Student: What is the starting design, and how does it sit on its target?

Tutor: It is a 90-residue helical minibinder against a DUF4426 domain-containing protein from Alteromonadaceae. All structures and outcomes here are computational predictions of the interface, not measurements.

Student: The target sequence is: MNKEANTKMKIKFICLSAWVIFAAISAQASAEIKKDLGDWEVHYIALTTTFLSPEIARANNIVRSGRNALVNISVLNKRTKEAQEVNITGTARNLLGTSKTLAFTQVKEGKAIYYLASVGFSDKEILRFDIDINQGRSNQNLQFQQTMYVED

The starting binder is: MSENLKRARELARKILFKSDNGVIFKAFEDGPLAELLQGGPDSVSEDMIETLEKIKEDIDNSEDLSDEEKETLEEIVDLLIAYVKERLSQ

In silico complex, binder last:
């Protein structure tokens, strides 16, 4: 059942099968895509911008649309689970090789710190995200992809 | 859009940005939740229901989530299970 990471088992298996297309090689042998990047635990998701509250969208100049992807990144110290302030940059690339720069805005809610970017997409488009995260001397790269579905 | 999916998306919208340290995103990161919330993938299977049931168990056992957060996340997963069952019956 969970005997091989390369066969895409269970919960992480399903998430990782979406990433298999992106990573290609024995990088899929690290199908335990632990969002551990150096001393950080990095959480990420791509959904439509309609998942933002209208208040947060307005405050950050994000257009809520079922045709815009919301990229949401959180960086935690992996030992203490404390939210980290980081410098973050990245791109989203479609399968045709068209690349768009992600402009991240920081949002703080209580102890949480997250980074939001928006990019438009076409229905069922696979977006490949390539994101650099820097803090002091720590530099890490996060790559993931997501098939995006237009919200009706 | 499925009424189950509509409701799941509404609840997800409300909870995704309320976590004190982003632990909520981890719950959504595991398994098929992000893709299901968008109305994908193109095909579903009984194995996906088993995966969603396991996600519920992990949510229930979490030390990082409040009781209110657990209740909401489990409701989202239940709605997505119902959505997958709808898809399987079509």
């Amino acid at each position: 059942m969970n005997k091989e990471a390369n066969t895409k088992m269970k919960i992480k298996f399903i998430c990782l099968s979406a990433w298999v297309i992106f990573a290609a090689i024995s990088a899929q042998a690290s199908a335990e895509i632990k969002k551990d990047l150096g001393d950080w635990e990095v959480h990420y998701i791509a959904l439509t911008t309609t998942f933002l509250s209208p208040e947060i969208a307005r405050a950050n100049n994000i257009v809520r649309s079922g045709r815009n992807a919301l990229v949401n990144i959180s960086v935690l110290n992996k030992r203490t689970k404390e939210a980290q302030e980081v410098n973050i940059t990245g791109t989203a690339r479609n399968l045709l090789g068209t690349s768009k720069t992600l402009a991240f805005t920081q949002v703080k809610e209580g102890k949480a710190i997250y980074y939001l970017a928006s990019v438009g997409f076409s229905d069922k488009e696979i977006l490949r995200f390539d994101i650099d995260i820097n803090q002091g001397r720590s530099n890490q790269n996060l790559q993931f992809q997501q098939t995006m579905y237009v919200e009706d | 859009m499925s009424e189950n999916l509509k409701r799941a998306r509404e609840l997800a919208r409300k909870i995704l940005f309320k976590s004190d340290n982003g632990v909520i995103f981890k719950a959504f990161e595991d398994g098929p939740l992000a893709e299901l919330l968008q109305g994908g993938p193109d095909s579903v299977s009984e194995d996906m229901i088993e995966t969603l049931e396991k996600i519920k168990e992990d949510i229930d056992n979490s030390e990082d989530l409040s009781d209110e957060e657990k209740e909401t996340l489990e409701e989202i997963v239940d709605l997505l299970i119902a959505y997958v069952k709808e898809r399987l019956s079509q």

Which parts meet?

Tutor: The binder's first helix packs against target Phe51, with binder Arg9 forming a salt bridge to target Glu151. A long loop then crosses the target's strands at His43, Ile45 and Tyr114, and the second helix reaches target Tyr149. This design is our initial reference.

Student: What does mutating the binder with Arg9→His/Gln38→Met/Pro41→Ile/Asp58→Gly do?

Tutor: Arg9 holds target Phe51 and Glu151, Gln38 hydrogen-bonds to the backbone of target Tyr149, Pro41 grazes that tyrosine, and Asp58 has no steady partner. Predicted affinity decreases, and no reliable pose emerges. Histidine is shorter and mostly uncharged, and methionine lacks glutamine's amide, so lost polar contacts may be responsible.

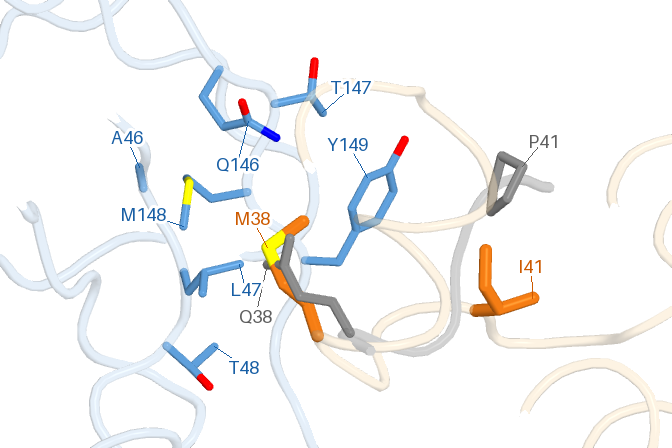
Gln38→Met/Pro41→Ile near target Leu47 and Tyr149, with old side chains gray, new ones orange and target residues blue. Each close-up shows one of several predicted models, with close polar atoms joined by dashes; the discussion ignores those that don't recur across predictions.

Student: And Ser19→Ala/Glu29→His?

Tutor: Ser19 brushes target Ala112, while Glu29 pairs with target Lys35 and hydrogen-bonds to His43. This variant outperforms in silico and becomes the reference. The pose shifts, and His29 packs against and hydrogen-bonds to target Tyr44, while Ala19 makes only light contact. A polar ring may suit this strand, though the mutations aren't tested separately.

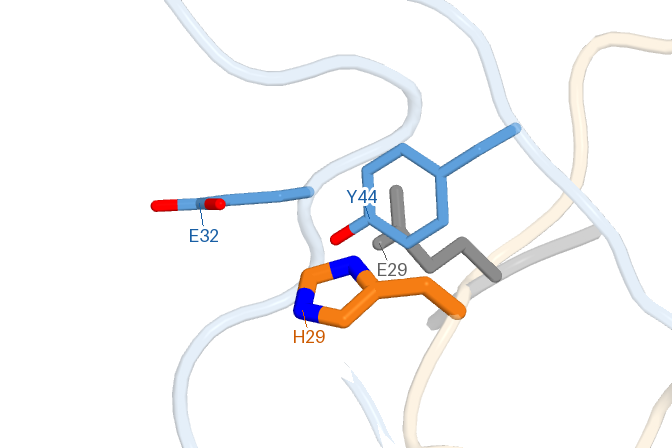
Glu29→His beside target Glu32 and Tyr44.

Student: What about Phe25→Ile/Gly39→Lys?

Tutor: Phe25 rests on target Ile45, and Gly39 has no steady contact. The variant is far less likely to bind, by the model. With no trustworthy pose, contacts can't tell us which mutation is responsible.

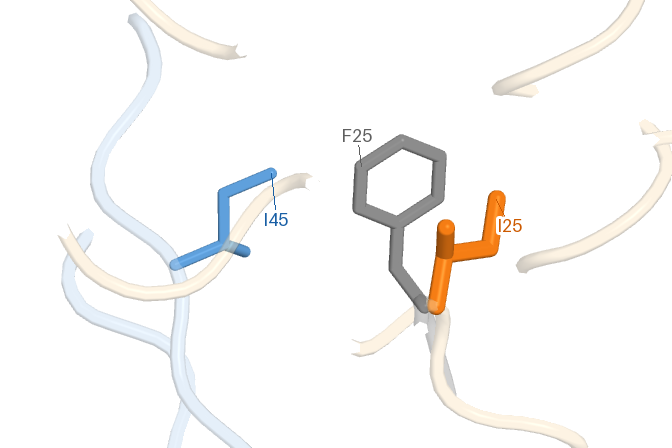
Phe25→Ile by target Ile45, overlaid on the earlier pose.

Student: How does Asn21→Gly/Gly22→Pro/Lys26→Glu/Met48→Lys fare?

Tutor: Gly22 skims target Ser74 and Ala112, Lys26 packs on target Ile33 and His43, and neither Asn21 nor Met48 has a steady partner. Predicted affinity increases, so all four are kept. In a shifted pose, Pro22 packs on target His43, Ser74 and Leu76, while Glu26 only grazes Ile33. The backbones of binder Lys18 and Ala19 gain hydrogen bonds to target Tyr114 and Lys111, respectively. Flexible glycine beside rigid proline may shape a turn that fits here.

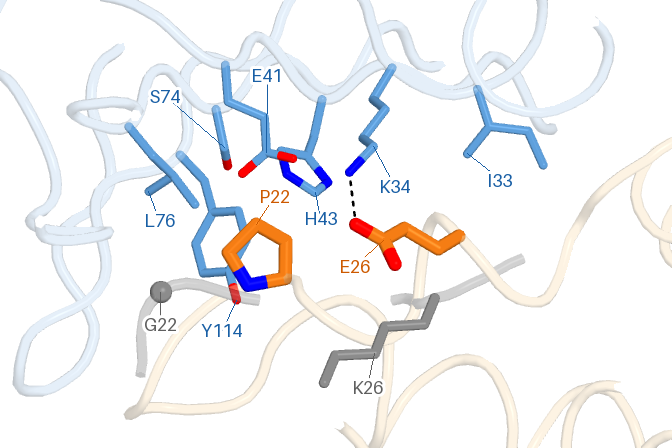
Lys26→Glu/Gly22→Pro near target Ile33, His43, Ser74 and Leu76.

Student: Suppose we try Phe17→Trp/Phe28→Met.

Tutor: Phe17 sits among target Leu52, Tyr114 and Leu116, and Phe28 lies on target Ile45. This pair underperforms in silico. Trp17 keeps those partners, adds Ile56 and hydrogen-bonds to the Phe51 backbone, but Met28 scarcely reaches Ile45. Binder Arg9 and Ala19 also lose hydrogen bonds to target Thr50 and Lys111. These losses may outweigh the larger ring's gains.

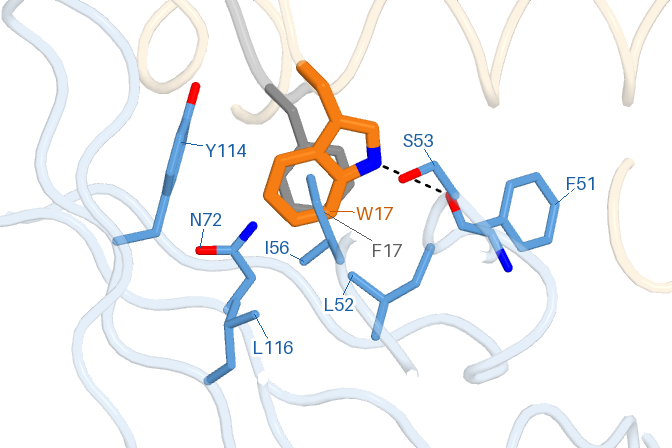
Phe17→Trp among target Leu52, Ile56, Tyr114 and Leu116.

Student: What happens with Arg9→Glu/Ala19→Pro/Phe25→Leu/Phe28→Tyr?

Tutor: Arg9 engages target Thr50, Phe51 and Glu151, and Ala19 makes backbone hydrogen bonds with target Lys111 and Ala112. Phe25 covers target His43 through Ile45, and Phe28 shares Ile45. Predicted affinity is much lower, with no dependable pose. Glu9 could repel target Glu151, and proline has no backbone NH to donate, so there are several suspects.

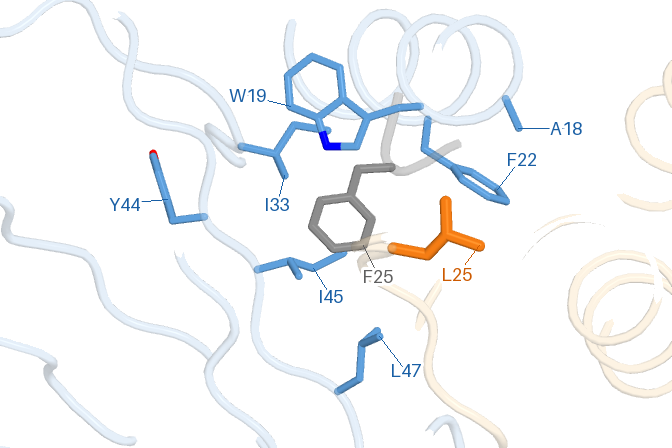
Phe25→Leu near target Ile33, Tyr44 and Ile45.

Student: And Phe25→Ile/Glu69→Asp?

Tutor: Phe25 still covers target His43 through Ile45, while Glu69 has no steady contact. By the model, this variant is more likely to bind, and it becomes the reference. The pose shifts: Ile25 packs on target Ser30 and Ala31, and binder Ile24 takes over Tyr44 and Ile45. Asp69 finds no partner. The earlier Ile25 variant had a different loop and carried Lys39, so context probably matters.

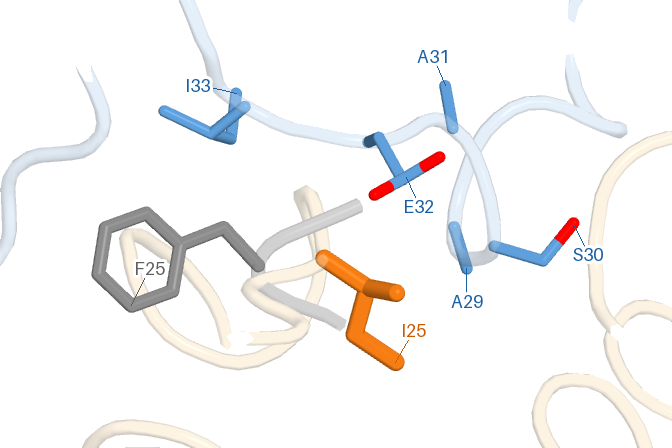
Phe25→Ile beside target Ser30 and Ala31.

Student: What does Gly39→Lys/Ala82→Glu give?

Tutor: Gly39 lightly touches target Glu151, and Ala82 has no steady partner. Predicted affinity is lower. Yet Lys39 forms a salt bridge with target Asp123 and packs on Tyr149 and Val150, while Glu82 stays out of contact. The contacts don't explain this result.

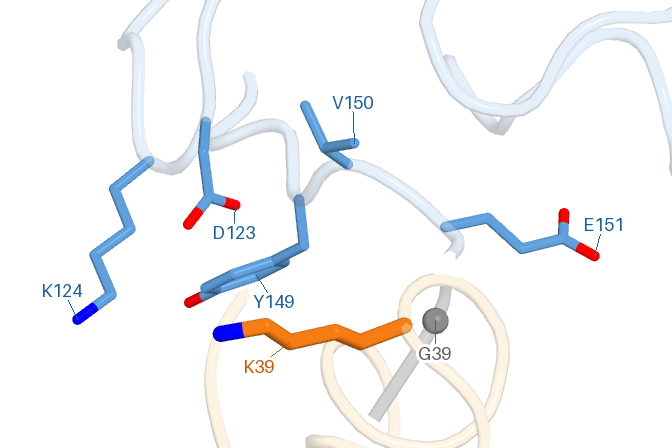
Gly39→Lys near target Asp123, Tyr149 and Val150.

Student: How about Arg9→Lys/Pro41→Lys?

Tutor: Arg9 holds target Thr50, Phe51 and Glu151, and Pro41 has no lasting contact. Predicted affinity is higher, and both mutations carry forward. Lys9 preserves arginine's interactions, Lys41 packs on target Asp152, and binder Gly39 gains a backbone hydrogen bond with Asp152. Replacing proline may let this loop settle against the target's acidic end.

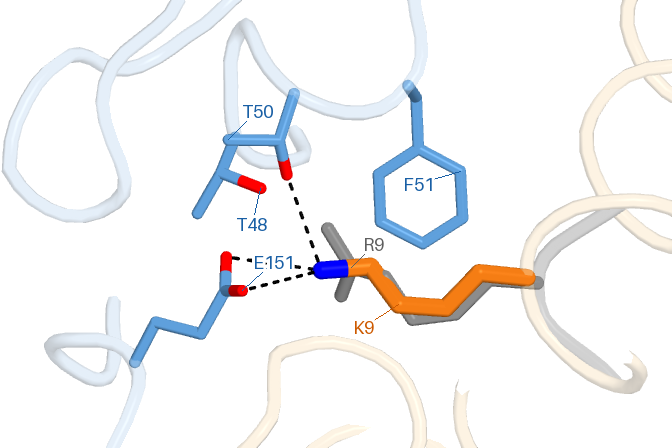
Arg9→Lys with target Thr50, Phe51 and Glu151.

Student: And Lys9→Arg/Phe17→Ile/Lys18→Glu/Gly40→Ala?

Tutor: Lys9 has the partners just described, and Phe17 packs on target Leu52, Asn72, Tyr114 and Leu116. Lys18's backbone bonds to target Tyr114, and Gly40 skims target Tyr149 and Val150. Predicted affinity decreases sharply, leaving no credible pose. Earlier references accommodate Arg9, so the other mutations are likelier causes. Isoleucine, for instance, may underfill the ring's site.

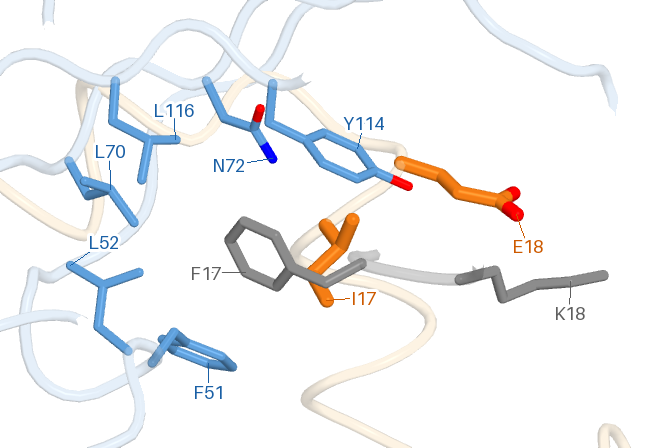
Phe17→Ile/Lys18→Glu near target Leu52, Tyr114 and Leu116, overlaid on the earlier pose.

Student: What comes of Ala34→Leu/Gly39→Lys?

Tutor: Ala34 has no steady contact, and Gly39 bonds to the backbone of target Asp152. The variant underperforms badly in silico. In a shifted pose, Leu34 just reaches target Ile45 and Leu47, and Lys39 rests on Tyr149 without the Asp152 bond. Binder Lys9 and Arg13 lose hydrogen bonds to target Thr50 and Phe51, suggesting that added bulk unseats the first helix.

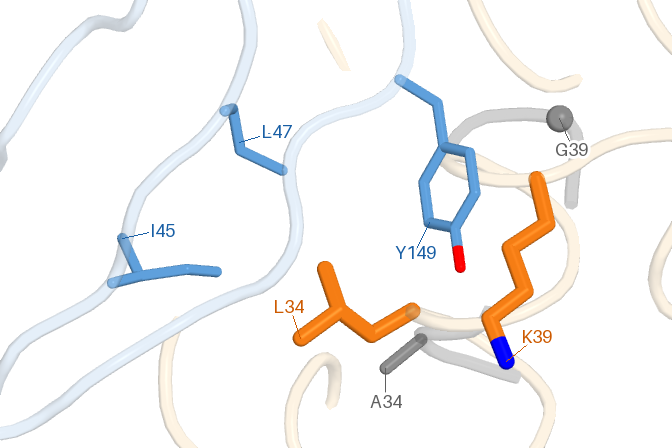
Gly39→Lys/Ala34→Leu near target Ile45, Leu47 and Tyr149.

Student: And Gly39→Lys/Ser45→Ile?

Tutor: Gly39 has its bond to target Asp152, while Ser45 has no regular partner. The model finds binding much less likely and settles on no clear pose. Glycine permits backbone angles that lysine resists, which may matter in this loop.

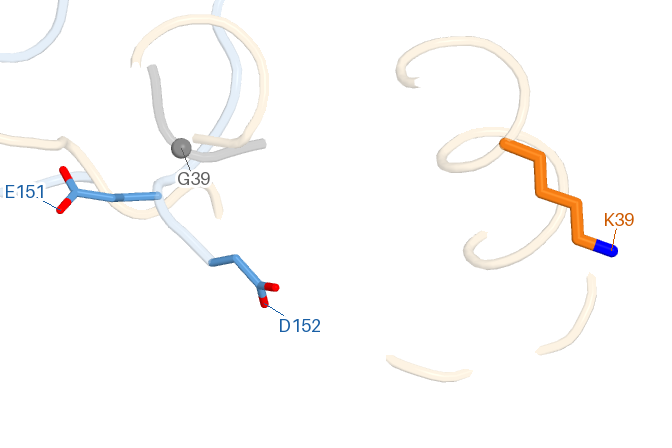
Gly39→Lys by target Glu151 and Asp152, overlaid on the earlier pose.

Student: What about Asp20→Gly/Val23→Pro?

Tutor: Asp20 has no steady contact, and Val23 brushes target Glu32. Predicted affinity is far lower. The pose moves, both new residues merely graze target His43, and binder Ala19 loses its backbone bonds to target Lys111 and Ala112. Even residues with little contact probably help set the loop's shape.

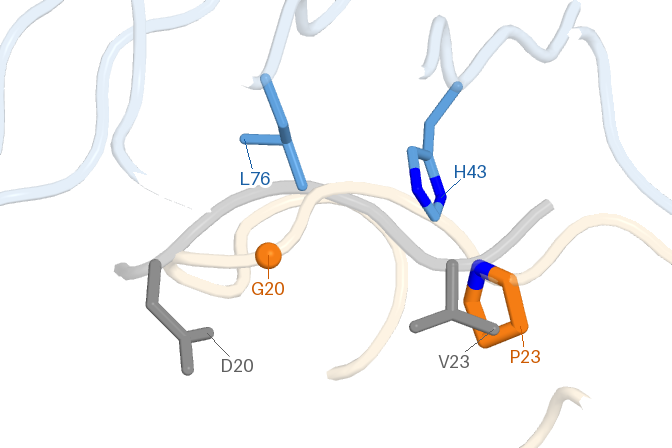
Asp20→Gly/Val23→Pro near target His43 and Leu76.

Student: How does Ile25→Tyr/Ala27→Leu compare?

Tutor: Ile25 packs on target Ser30 and Ala31, and Ala27 lies against target Ala29, bonded backbone to backbone. In silico, it underperforms by a wide margin. The pose shifts, with Tyr25 covering target His43 through Ile45 and hydrogen-bonding to Asn72. Leu27 has no steady contact, and binder Phe17 leaves target Tyr114 and Leu116. The larger residues seem to favor a different loop arrangement at Phe17's expense.

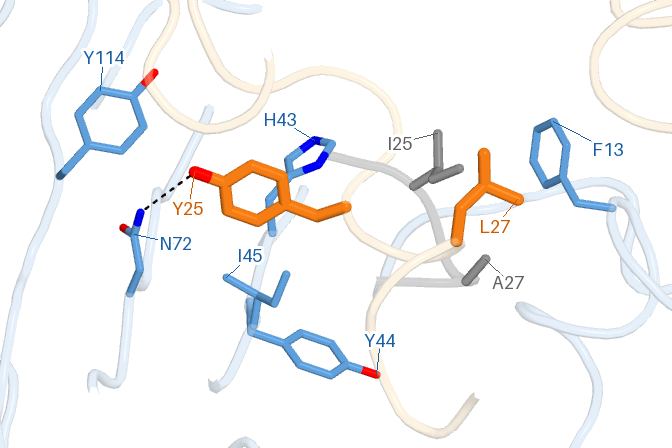
Ile25→Tyr/Ala27→Leu near target His43, Tyr44, Ile45 and Asn72.

Student: And Phe28→Met/Gly39→Lys?

Tutor: Phe28 packs on target Ile45 and bonds through its backbone to Gln146, while Gly39 holds target Asp152. Predicted affinity decreases greatly, and the pose is uncertain. Both mutations appear in earlier unfavorable variants, so either could contribute.

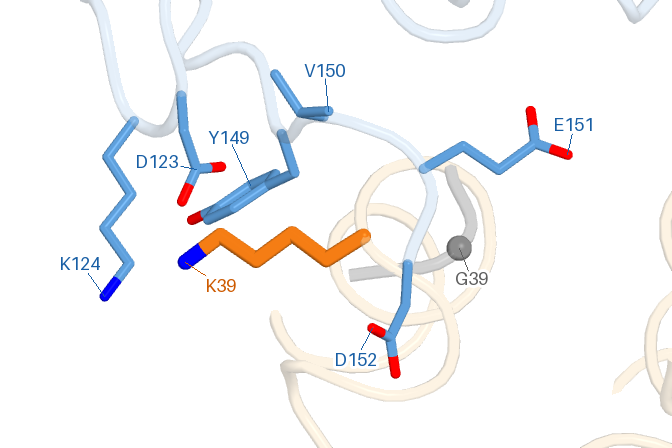
Gly39→Lys near target Tyr149 and Asp152, overlaid on the earlier pose.

Student: What does Pro32→Gly/Gly39→Lys do?

Tutor: Pro32, in the second helix, has no steady partner, and Gly39 bonds to target Asp152. This variant is much less likely to bind, by the model. The binder shifts, and Lys39 trades that bond for packing on target Tyr149. Gly32 makes no contact, while binder Leu16 and Phe17 leave target Ile45 and Asn72. Extra flexibility at 32 may compound the change at 39.

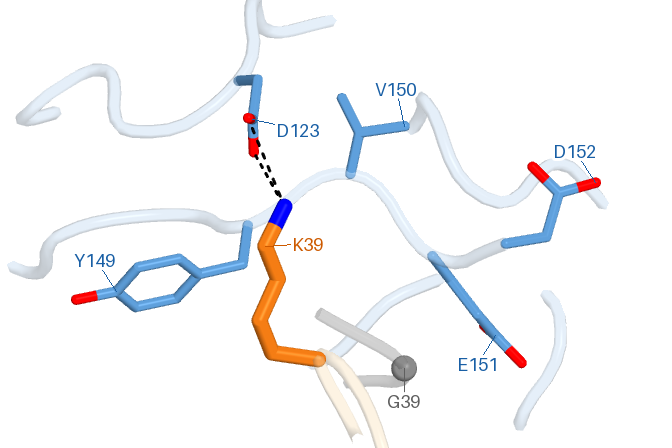
Gly39→Lys near target Asp123, Tyr149 and Asp152.

Student: And Gly39→Lys/Glu74→Lys?

Tutor: Gly39 again starts bonded to target Asp152, and Glu74 has no steady contact. Predicted affinity is substantially lower. Lys39 lies on target Tyr149, Lys74 finds no partner, and binder Lys9 and Ala19 lose their hydrogen bonds to the target. Lys39 is never tested alone, but every variant carrying it underperforms, which suggests this position needs glycine's small size or flexibility.

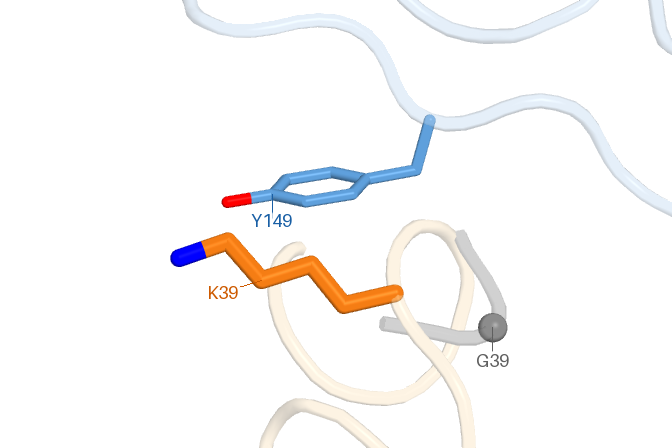
Gly39→Lys beside target Tyr149.

Student: Which design comes out best overall?

Tutor: The reference reached with Arg9→Lys/Pro41→Lys, which also carries Ser19→Ala/Asn21→Gly/Gly22→Pro/Phe25→Ile/Lys26→Glu/Glu29→His/Met48→Lys/Glu69→Asp. Its predicted affinity is far higher than the starting design's, and its interface is modelled with confidence. Its sequence is: MSENLKRAKELARKILFKADGPVIIEAFHDGPLAELLQGGKDSVSEDKIETLEKIKEDIDNSEDLSDEDKETLEEIVDLLIAYVKERLSQ

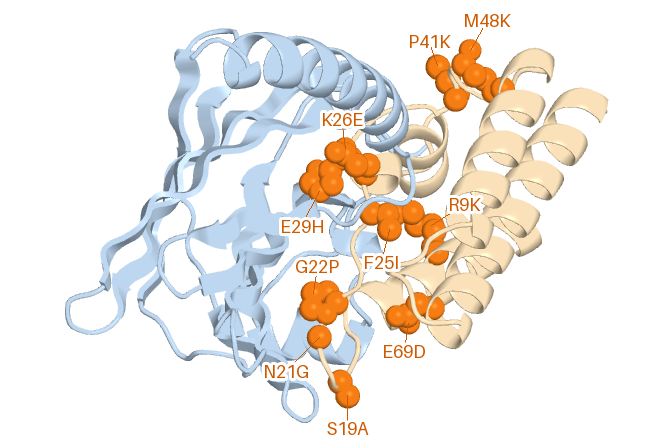
The final complex, with the target pale blue, the binder pale orange and side chains that differ from the start as orange spheres.

Student: So what does this target want from a binder?

Tutor: The predictions favor nonpolar packing secured by backbone hydrogen bonds. Binder Ala12, Arg13 and Leu37 surround target Phe51, with a long, positive side chain at binder position 9 reaching Glu151. Phenylalanine at 17 fits target Leu52, Tyr114 and Leu116, while binder Leu16, Ile24 and Phe28 cover target Ile45.

In the binder's long loop, they favor alanine at 19, glycine and proline at 21 and 22, compact Ile25 and Ala27 against target residues 29 to 31, and histidine at 29 against target Tyr44. Farther along, binder Gln38 bonds to target Tyr149, Gly39 and Lys41 meet target Asp152, and binder Asp42 pairs with target Lys124.

They disfavor variants with lysine at binder position 39, no positive charge at 9, replacements for Phe17 or Phe28, proline at 19 or 23, or extra bulk at 27 or 34. Since the mutations come in groups, these preferences are inferences, and a new contact is worth weighing against whatever it displaces.